# A Helical Face with a Greasy Center and Charged Edges: An Antibody on LYRM2

The surface covered by this antibody was built mostly from helices. Its middle was greasy and rich in aromatic side chains, one flank carried acidic residues, and another carried basic ones. The target was LYR motif-containing protein 2 from Aphididae, the aphid family. Everything described here, structures and outcomes alike, was computed; nothing was measured in the laboratory.

Target sequence: MVNKALNLKQFMLRQKSLRLYREFLKTIKNIPLESDRQQFFNWVNEDFKKHKLETDEYCIKSLQKRGEKSLNDLKLNLALSSPKTL

Starting antibody, VH and VL: VH: QVQLVQSGAEVKKPGSSVKVSCKASGGTFNRYAYSWVRQAPGQGLEWMGGIIPILGVANYAQKFQGRVTITADESTSTAYMELSSLRSEDTAVYYCARDPLGLRVVPSNDEDDEDIWGQGTTVTVSS VL: QSALTQPASVSASPGQSITISCTGTSSDDIGDDFVSWYQQHPGKAPKLLIFDDSNRPSGVSHRFSGSKSGNTASLTISGLQAEDEADYYCSSGIGGVTGVFGTGTKVTVL

Backbone model:
Amino acid sequence: MVNKALNLKQFMLRQKSLRLYREFLKTIKNIPLESDRQQFFNWVNEDFKKHKLETDEYCIKSLQKRGEKSLNDLKLNLALSSPKTL
Amino acid sequence: QVQLVQSGAEVKKPGSSVKVSCKASGGTFNRYAYSWVRQAPGQGLEWMGGIIPILGVANYAQKFQGRVTITADESTSTAYMELSSLRSEDTAVYYCARDPLGLRVVPSNDEDDEDIWGQGTTVTVSS
Amino acid sequence: QSALTQPASVSASPGQSITISCTGTSSDDIGDDFVSWYQQHPGKAPKLLIFDDSNRPSGVSHRFSGSKSGNTASLTISGLQAEDEADYYCSSGIGGVTGVFGTGTKVTVL
């Protein structure tokens, strides 16, 4: 018997991680140099592969908190380096 | 293994400038952020600013805005901190440090949780 | 910019546990950031003990643990040893746009 409450919670956590990944990919496009974009893209993919393997709810939420902080830091740093692209 | 090796001690006169280097070896330089932290004799740690080499972005503590310039050279894996208009209060040990996670989204293996600080550079400002 | 607030000193006997607090200000609210903890012995560079509020780097003793609740982070040292006598600093925002250290805590082993 599948527990619908636990499955829904797991689904919502995965959807949040996917939204975070999409936001990273969108933000990386604002990096001016193509080689830097590719390098950053590779690092984000490596990190999210490790994130995907995590199944514990507390660990997933912790990883999402770290990802949100890193995303906000990246956005802010790019705003400081490229004022007209924001 | 990753090491940060800083340039040697300096004795400077008030009003002059100092430029301290921090060479990274044994790792991927541009994956991380690098901070400059100083410590005056008998005092606590004071963050001066940092740089994210792959983005070319430097950030400065408000106290040092206008006097400090932090740069990085990816080709030599070296970060630099230049402090101008030196005063006696600038006498301190200056450290460079690598952020343990860099620009990572997720904590990774042992490489990303390693603590990397330079050995420190003593700058003495006296007449 | 303000330093994060730490007690100036803490002391205890060998084998005891101590906890060092690190509190943000309204301008440096650490609840939305990650806190790191550093140990510094005299004449040496700081050494990272805790990152991301509660994570220990490889090689750091399990006697060190970190936590954060609201605007206050805590470092706990259990089974206190003579070598733990040092200065301890929290930090927030290192590697991001804004960095700050705590005021520092001198730990004395009695």

Residues were numbered sequentially along each chain. On the target, F24, F40, W43, F48, L63 and L74 formed much of the greasy center, D36, E46 and D47 supplied negative charge, and K65, R66 and K69 supplied positive charge. In the starting model, VH covered the center and the acidic flank. Its I54 and L55 lay against greasy residues, and its R31 paired with E46. VL sat over the basic flank, where D33, D52 and D53 paired with K69, R66 and K65. This starting antibody was the first current lead.

## The basic flank and the acidic flank

The change F34N fell in the first CDR of VL. In the current lead, F34 lay against target residues K65, R66 and K69. The mutant was predicted to bind more weakly, and the lead stayed as it was. No reliable placement emerged for N34, so its new contacts could not be read. One possible reason is that the smaller, polar asparagine gave up the broad contact phenylalanine had made with the long basic side chains.

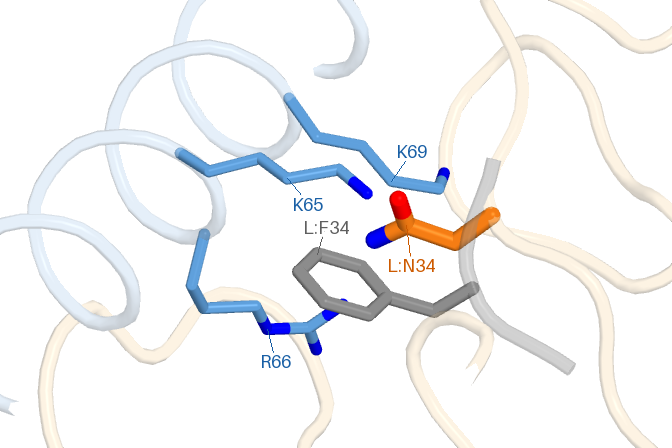
VL F34N beside target residues K65, R66 and K69, with the old side chain in gray, the new one in orange and the target in blue. Only one of the repeated predictions is pictured each time, with dashes for its possible hydrogen bonds; the text goes by what most predictions agree on, which may be fewer bonds.

P53R altered the second CDR of VH, where P53 had no lasting contact with the target. By the score, this mutant was far superior, and it became the current lead. R53 formed a salt bridge with D36 of the target, a natural match of opposite charges that probably contributed to the gain. Nearby, VH L55 now also touched F40 and L78, and VH P107 reached L63. The salt bridge between VH R104 and D47 was lost.

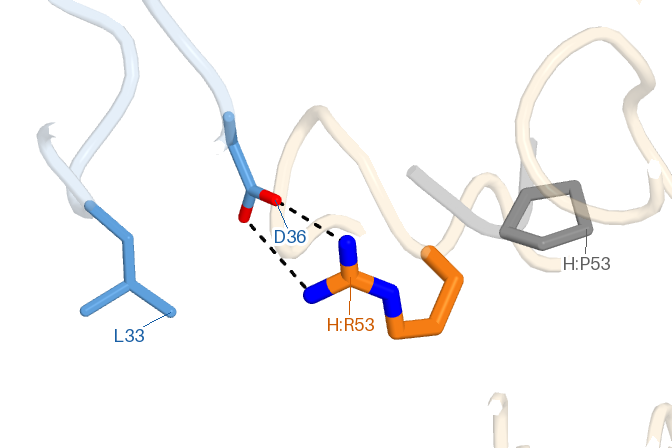
VH P53R near target residues L33 and D36.

## The tip of the third VH loop

P107V changed a residue in CDR3 of VH. The proline had rested against L63 and R66 of the target. The predicted effect was negative, and the change was not carried forward. V107 kept a link to R66 only through a backbone hydrogen bond, while neighboring V106 gained contact with F48. The lost side-chain contacts may have mattered, though they are a thin explanation.

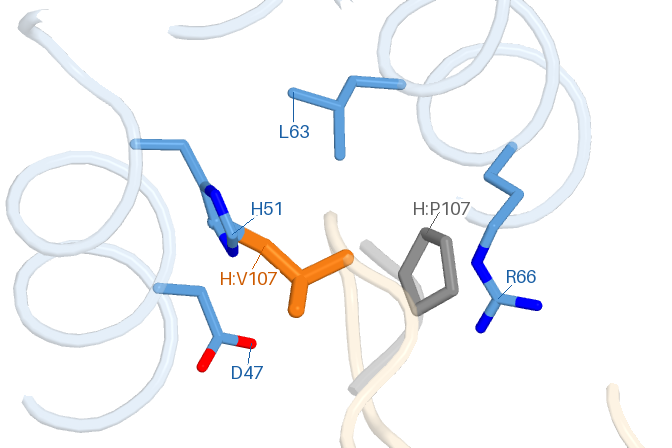
VH P107V near target residues D47, H51, L63 and R66.

The next mutant joined three VH changes, I52Q + V106R + S108W. Before them, V106 touched D47 and H51, while I52 and S108 made only marginal contact with N77 and K50 respectively. The combination was predicted to bind more weakly than the current lead, which was retained. The whole pose shifted. R106 paired with E46 and D47 and lay against W43. W108 spread over D47, F48, L63, R66 and G67, with hydrogen bonds from its backbone to D47 and from its side chain to the backbone of L63. Q52 still only grazed N77. Meanwhile VH R31 lost its salt bridges to E46 and D47. The new arginine may simply have replaced charge pairing that already existed, but the three changes cannot be judged separately.

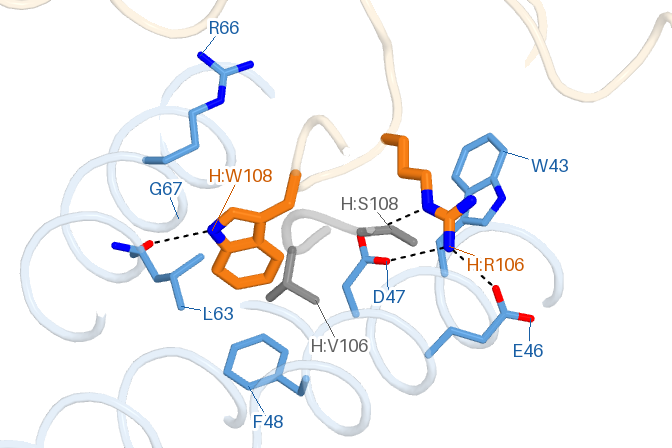
VH V106R and S108W near target residues W43, E46, D47, F48, L63, R66 and G67, with the old binder laid onto the new pose.

## The first VH loop and the tryptophan

R31G removed a whole side chain from CDR1 of VH. R31 had lain against W43 and formed salt bridges with E46 and D47. The mutant was predicted to bind far more weakly, so R31 remained in the lead. The model did not settle on a trustworthy position for G31. Glycine has no side chain with which to replace either the charge or the contact with tryptophan, which plausibly explains the size of the loss.

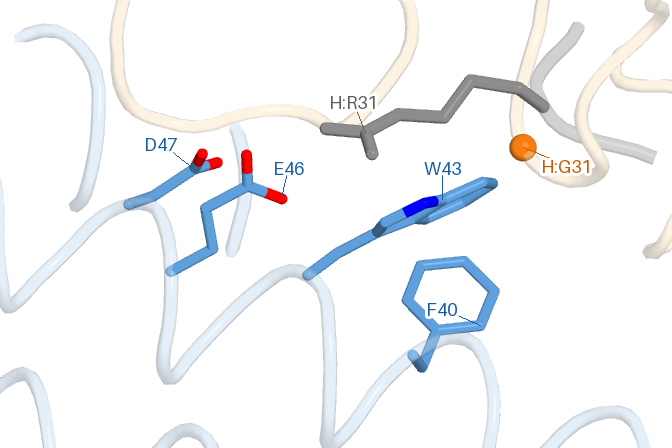
VH R31G near target residues F40, W43, E46 and D47.

## The greasy core under the third VH loop

At V105L, one greasy side chain took the place of another. V105 touched F24, V44, D47 and F48, and its backbone hydrogen-bonded to D47 and S70. The change was predicted to be neutral, and the current lead was kept. L105 held on to F24, D47 and F48 and to the backbone bond with D47, but not to V44 or the bond with S70. Similar greasy character probably let leucine substitute for valine here.

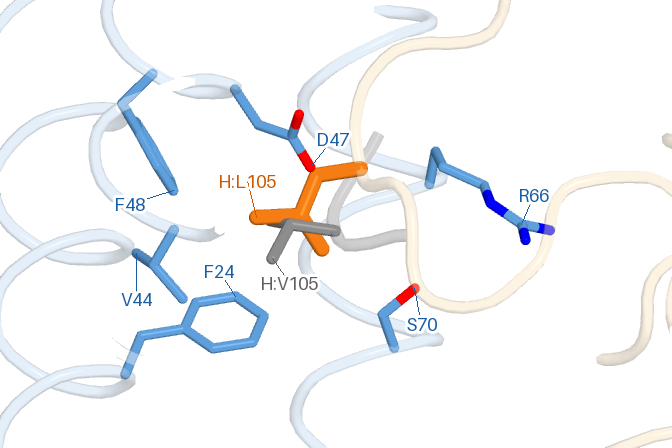
VH V105L near target residues F24, V44, D47, F48, R66 and S70.

V106F enlarged the neighboring side chain, which had touched D47 and H51. This mutant was superior by the score and became the current lead. F106 reached L20, D47, F48, H51, L63 and G67, a wider footprint that the larger aromatic ring likely made possible. P107 gave up its side-chain contacts with L63 and R66 but gained a backbone hydrogen bond to R66. On VL, the salt bridge to K69 passed from D33 to D52.

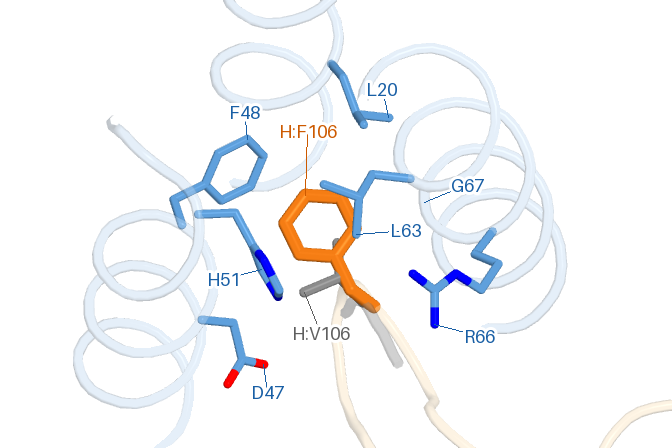
VH V106F near target residues L20, D47, F48, H51, L63, R66 and G67.

Three changes came together in the next mutant: VH I54L + VH F106Y + VL F34L. I54 touched D36, Q39, F40 and W43; F106 had the wide footprint just described; VL F34 lay against K69. The combination was predicted to be deleterious, and none of it was adopted. L54 lost Q39, Y106 lost L20, and L34 still touched K69. Tyrosine's added polar group may have suited the greasy surroundings poorly, but the blame cannot be assigned to any one change.

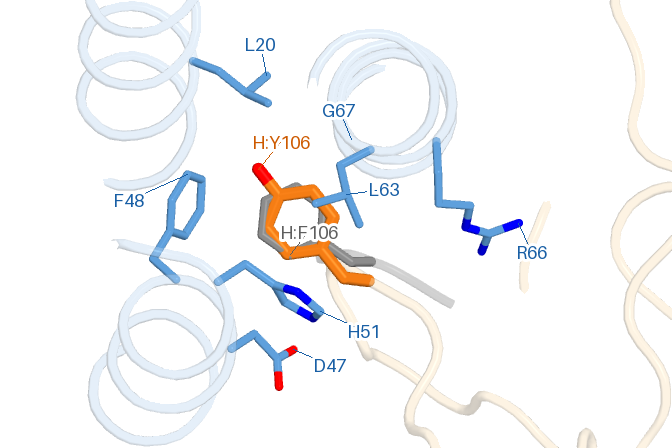
VH F106Y near target residues L20, D47, F48, H51, L63, R66 and G67.

## The second VH loop over D36 and W43

I54K placed a positive charge where isoleucine had touched D36, Q39, F40 and W43. Its predicted effect was strongly negative, and I54 stayed in the lead. K54 did form a salt bridge with D36 and a hydrogen bond to Q39, yet it lost W43, and R53 lost its own salt bridge with D36. The likely reason is that lysine duplicated a charge pairing already present while costing greasy contact.

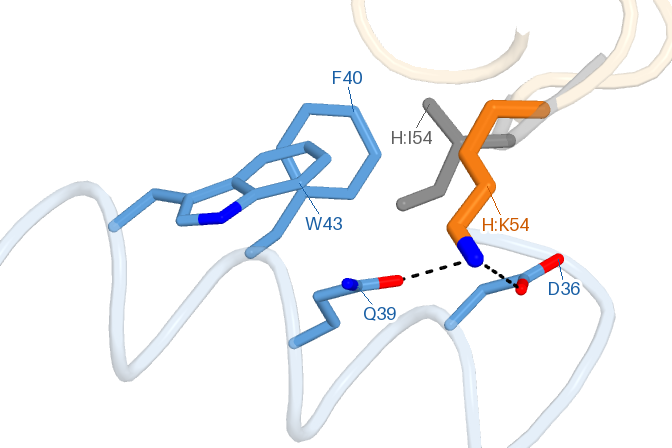
VH I54K near target residues D36, Q39, F40 and W43.

## Both chains around K69

Another triple mutant carried VH R104F + VH E114I + VL F34N. R104 met the target through a backbone hydrogen bond to S70, E114 had no lasting contact, and VL F34 lay against K69. Together the changes were predicted to be beneficial, and the mutant became the current lead. F104 kept the backbone bond to S70, and I114 still touched nothing lasting. N34 now hydrogen-bonded to K69 and D73, while VH R31 lost its salt bridge with E46 but kept the one with D47. The polar asparagine suited these charged partners, which may have helped. F34N alone had scored worse in the starting antibody, however, so its share of this gain remained unknown.

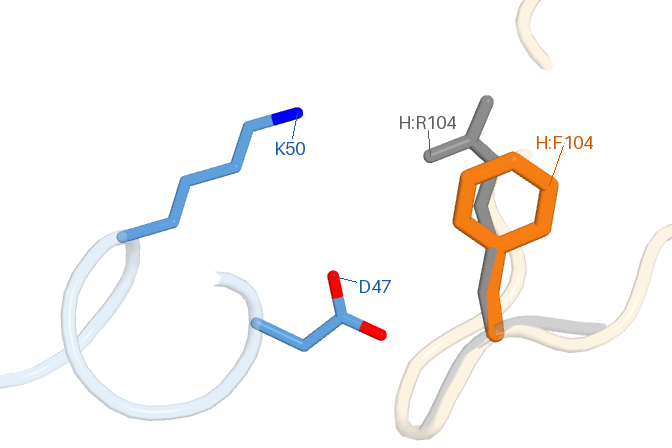
VH R104F near target residues D47 and K50.

D33F replaced an acidic VL residue that only grazed K69. The predicted effect was neutral, leaving the lead in place. F33 found no lasting contact of its own. Elsewhere, VH F106 lost L20 and VL V97 lost N77. With so little contact at position 33 before or after, a small effect was reasonable.

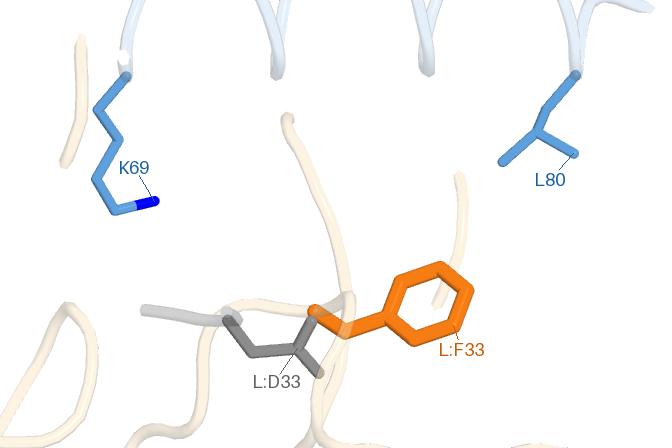
VL D33F near target residues K69 and L80.

The mutant VH R31Y + VH F104L + VL D33L touched both chains. R31 lay against W43 and paired with D47, F104 used its backbone to bond with S70, and D33 only skimmed K69. By the score, the mutant was far inferior, and the current lead survived intact. None of the three new residues could be placed reliably. Loss of the positive charge at position 31 may have contributed, but the combination does not isolate it.

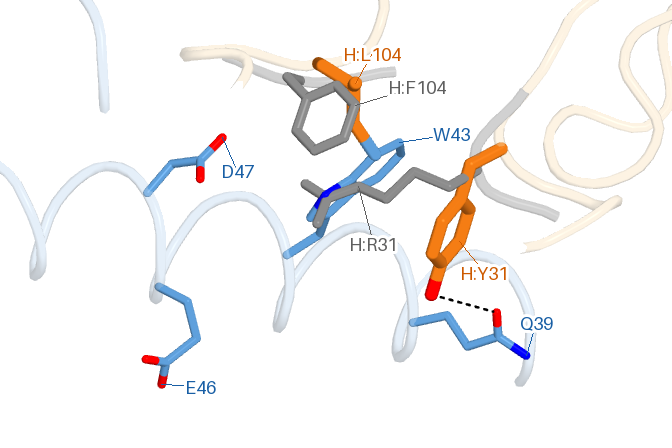
VH R31Y and F104L near target residues Q39, W43, E46 and D47.

## The aromatic at position 106

F106L shortened the VH side chain that covered L20, D47, F48, H51, L63 and G67. It was predicted to bind far more weakly, and F106 was retained. L106 touched only D47, F48 and H51, and V105 lost its backbone bond to S70. Leucine is smaller and lacks an aromatic ring, so it probably could not fill the same area.

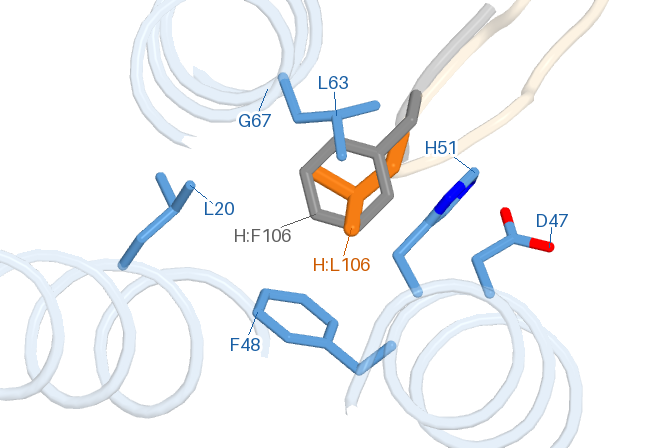
VH F106L near target residues L20, D47, F48, H51, L63 and G67.

## Along the first and second VH loops

N30A + R53S + V57T changed three VH residues. N30 hydrogen-bonded to Q39 and touched W43, R53 held its salt bridge with D36, and V57 lay against S81. The combination was predicted to be strongly deleterious, and the lead was not altered. A30 kept W43 but lost the bond to Q39, S53 had no lasting contact, and T57 still met S81. Losing the charge pair with D36 is a plausible part of the cause, though its share was not isolated.

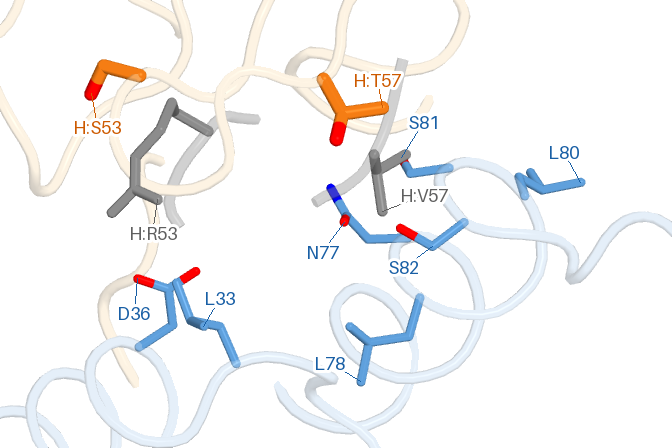
VH R53S and V57T near target residues L33, D36, N77, L78, L80, S81 and S82.

S108N exchanged one small polar VH residue for a slightly larger one, at a place where serine only brushed R66. The score barely separated this mutant from the current lead, which was kept. N108 brushed R66 in the same way, consistent with a position of little consequence for this change.

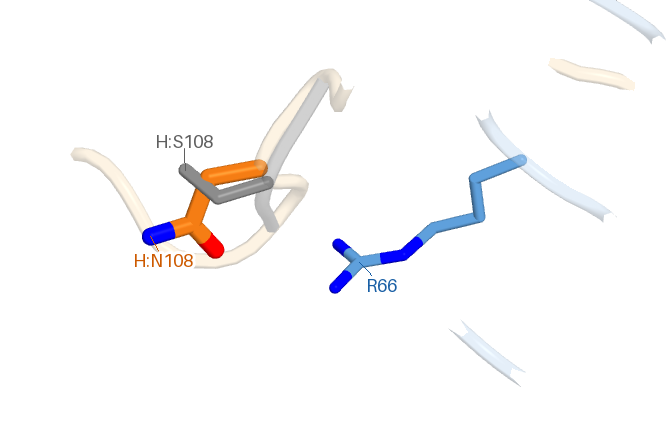
VH S108N near target residue R66.

L55R put a charge at a VH position where leucine touched I31, F40, L74 and L78. The mutant was predicted to bind far more weakly, so L55 stayed. R55 turned to N77 and S81, hydrogen-bonding to the former, and all four greasy contacts disappeared. A charged side chain was probably a poor replacement among such partners.

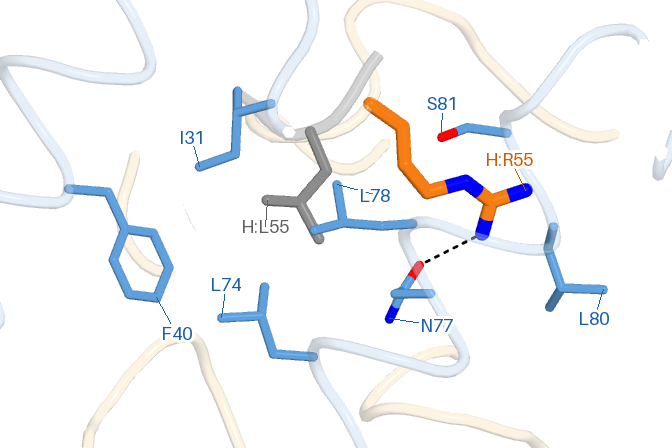
VH L55R near target residues I31, F40, L74, N77, L78, L80 and S81.

## The third VL loop

I94V trimmed a VL side chain that touched D73 and L76. It was predicted to be neutral, and the current lead was again unchanged. V94 kept both contacts, as might be expected of two similar greasy residues, although VH F106 lost its contact with L20.

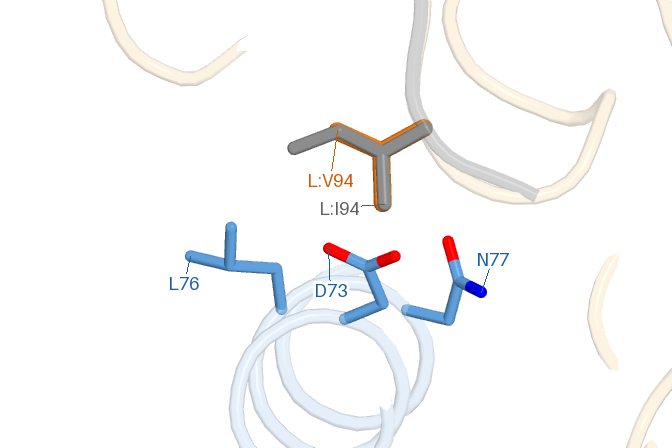
VL I94V near target residues D73, L76 and N77.

## The resulting antibody

The best design was therefore the mutant that had added R104F, E114I and F34N. Relative to the start, it carried VH P53R + R104F + V106F + E114I and VL F34N, and it was predicted to bind far more tightly.

Final antibody, VH and VL: VH: QVQLVQSGAEVKKPGSSVKVSCKASGGTFNRYAYSWVRQAPGQGLEWMGGIIRILGVANYAQKFQGRVTITADESTSTAYMELSSLRSEDTAVYYCARDPLGLFVFPSNDEDDIDIWGQGTTVTVSS VL: QSALTQPASVSASPGQSITISCTGTSSDDIGDDNVSWYQQHPGKAPKLLIFDDSNRPSGVSHRFSGSKSGNTASLTISGLQAEDEADYYCSSGIGGVTGVFGTGTKVTVL

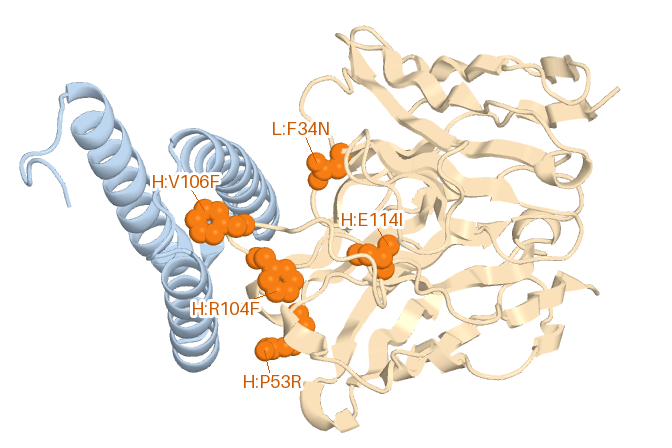
The whole final complex, with the target in pale blue, the binder in pale orange and the side chains that differ from the start as orange spheres.

## What this target wants from a binder

The predictions favored a greasy VH center framed by well-placed positive charge. At position 106, phenylalanine was preferred to valine and strongly preferred to leucine; tyrosine and arginine appeared only in weaker combinations. Contact with L20 alone was not decisive, since it vanished in two neutral mutants.

Positions 54 and 55 favored greasy side chains facing F40 and its neighbors. Lysine at 54 and arginine at 55 were each strongly disfavored, even though both formed new polar contacts. Leucine at 54 was seen only within a weaker combination.

Positive charge was favored at positions 31 and 53, opposite D47 and D36. Glycine at 31 was strongly disfavored on its own, while the evidence against tyrosine at 31 and serine at 53 came from combinations. Proline was preferred to valine at 107, for reasons the contacts only partly explained.

Other positions were more forgiving of the single changes tried: leucine at VH 105, asparagine at VH 108, phenylalanine at VL 33 and valine at VL 94. At VL 34, asparagine was unfavorable alone in the starting antibody but part of a favorable combination later, so its value seemed to depend on context. The separate merits of F104 and I114 were never resolved.

For a new binder to this face, the predictions favor a large aromatic near F48 and L63, greasy residues over F40, and arginines facing D36 and D47. They advise against putting charge into the greasy center merely to gain another polar contact.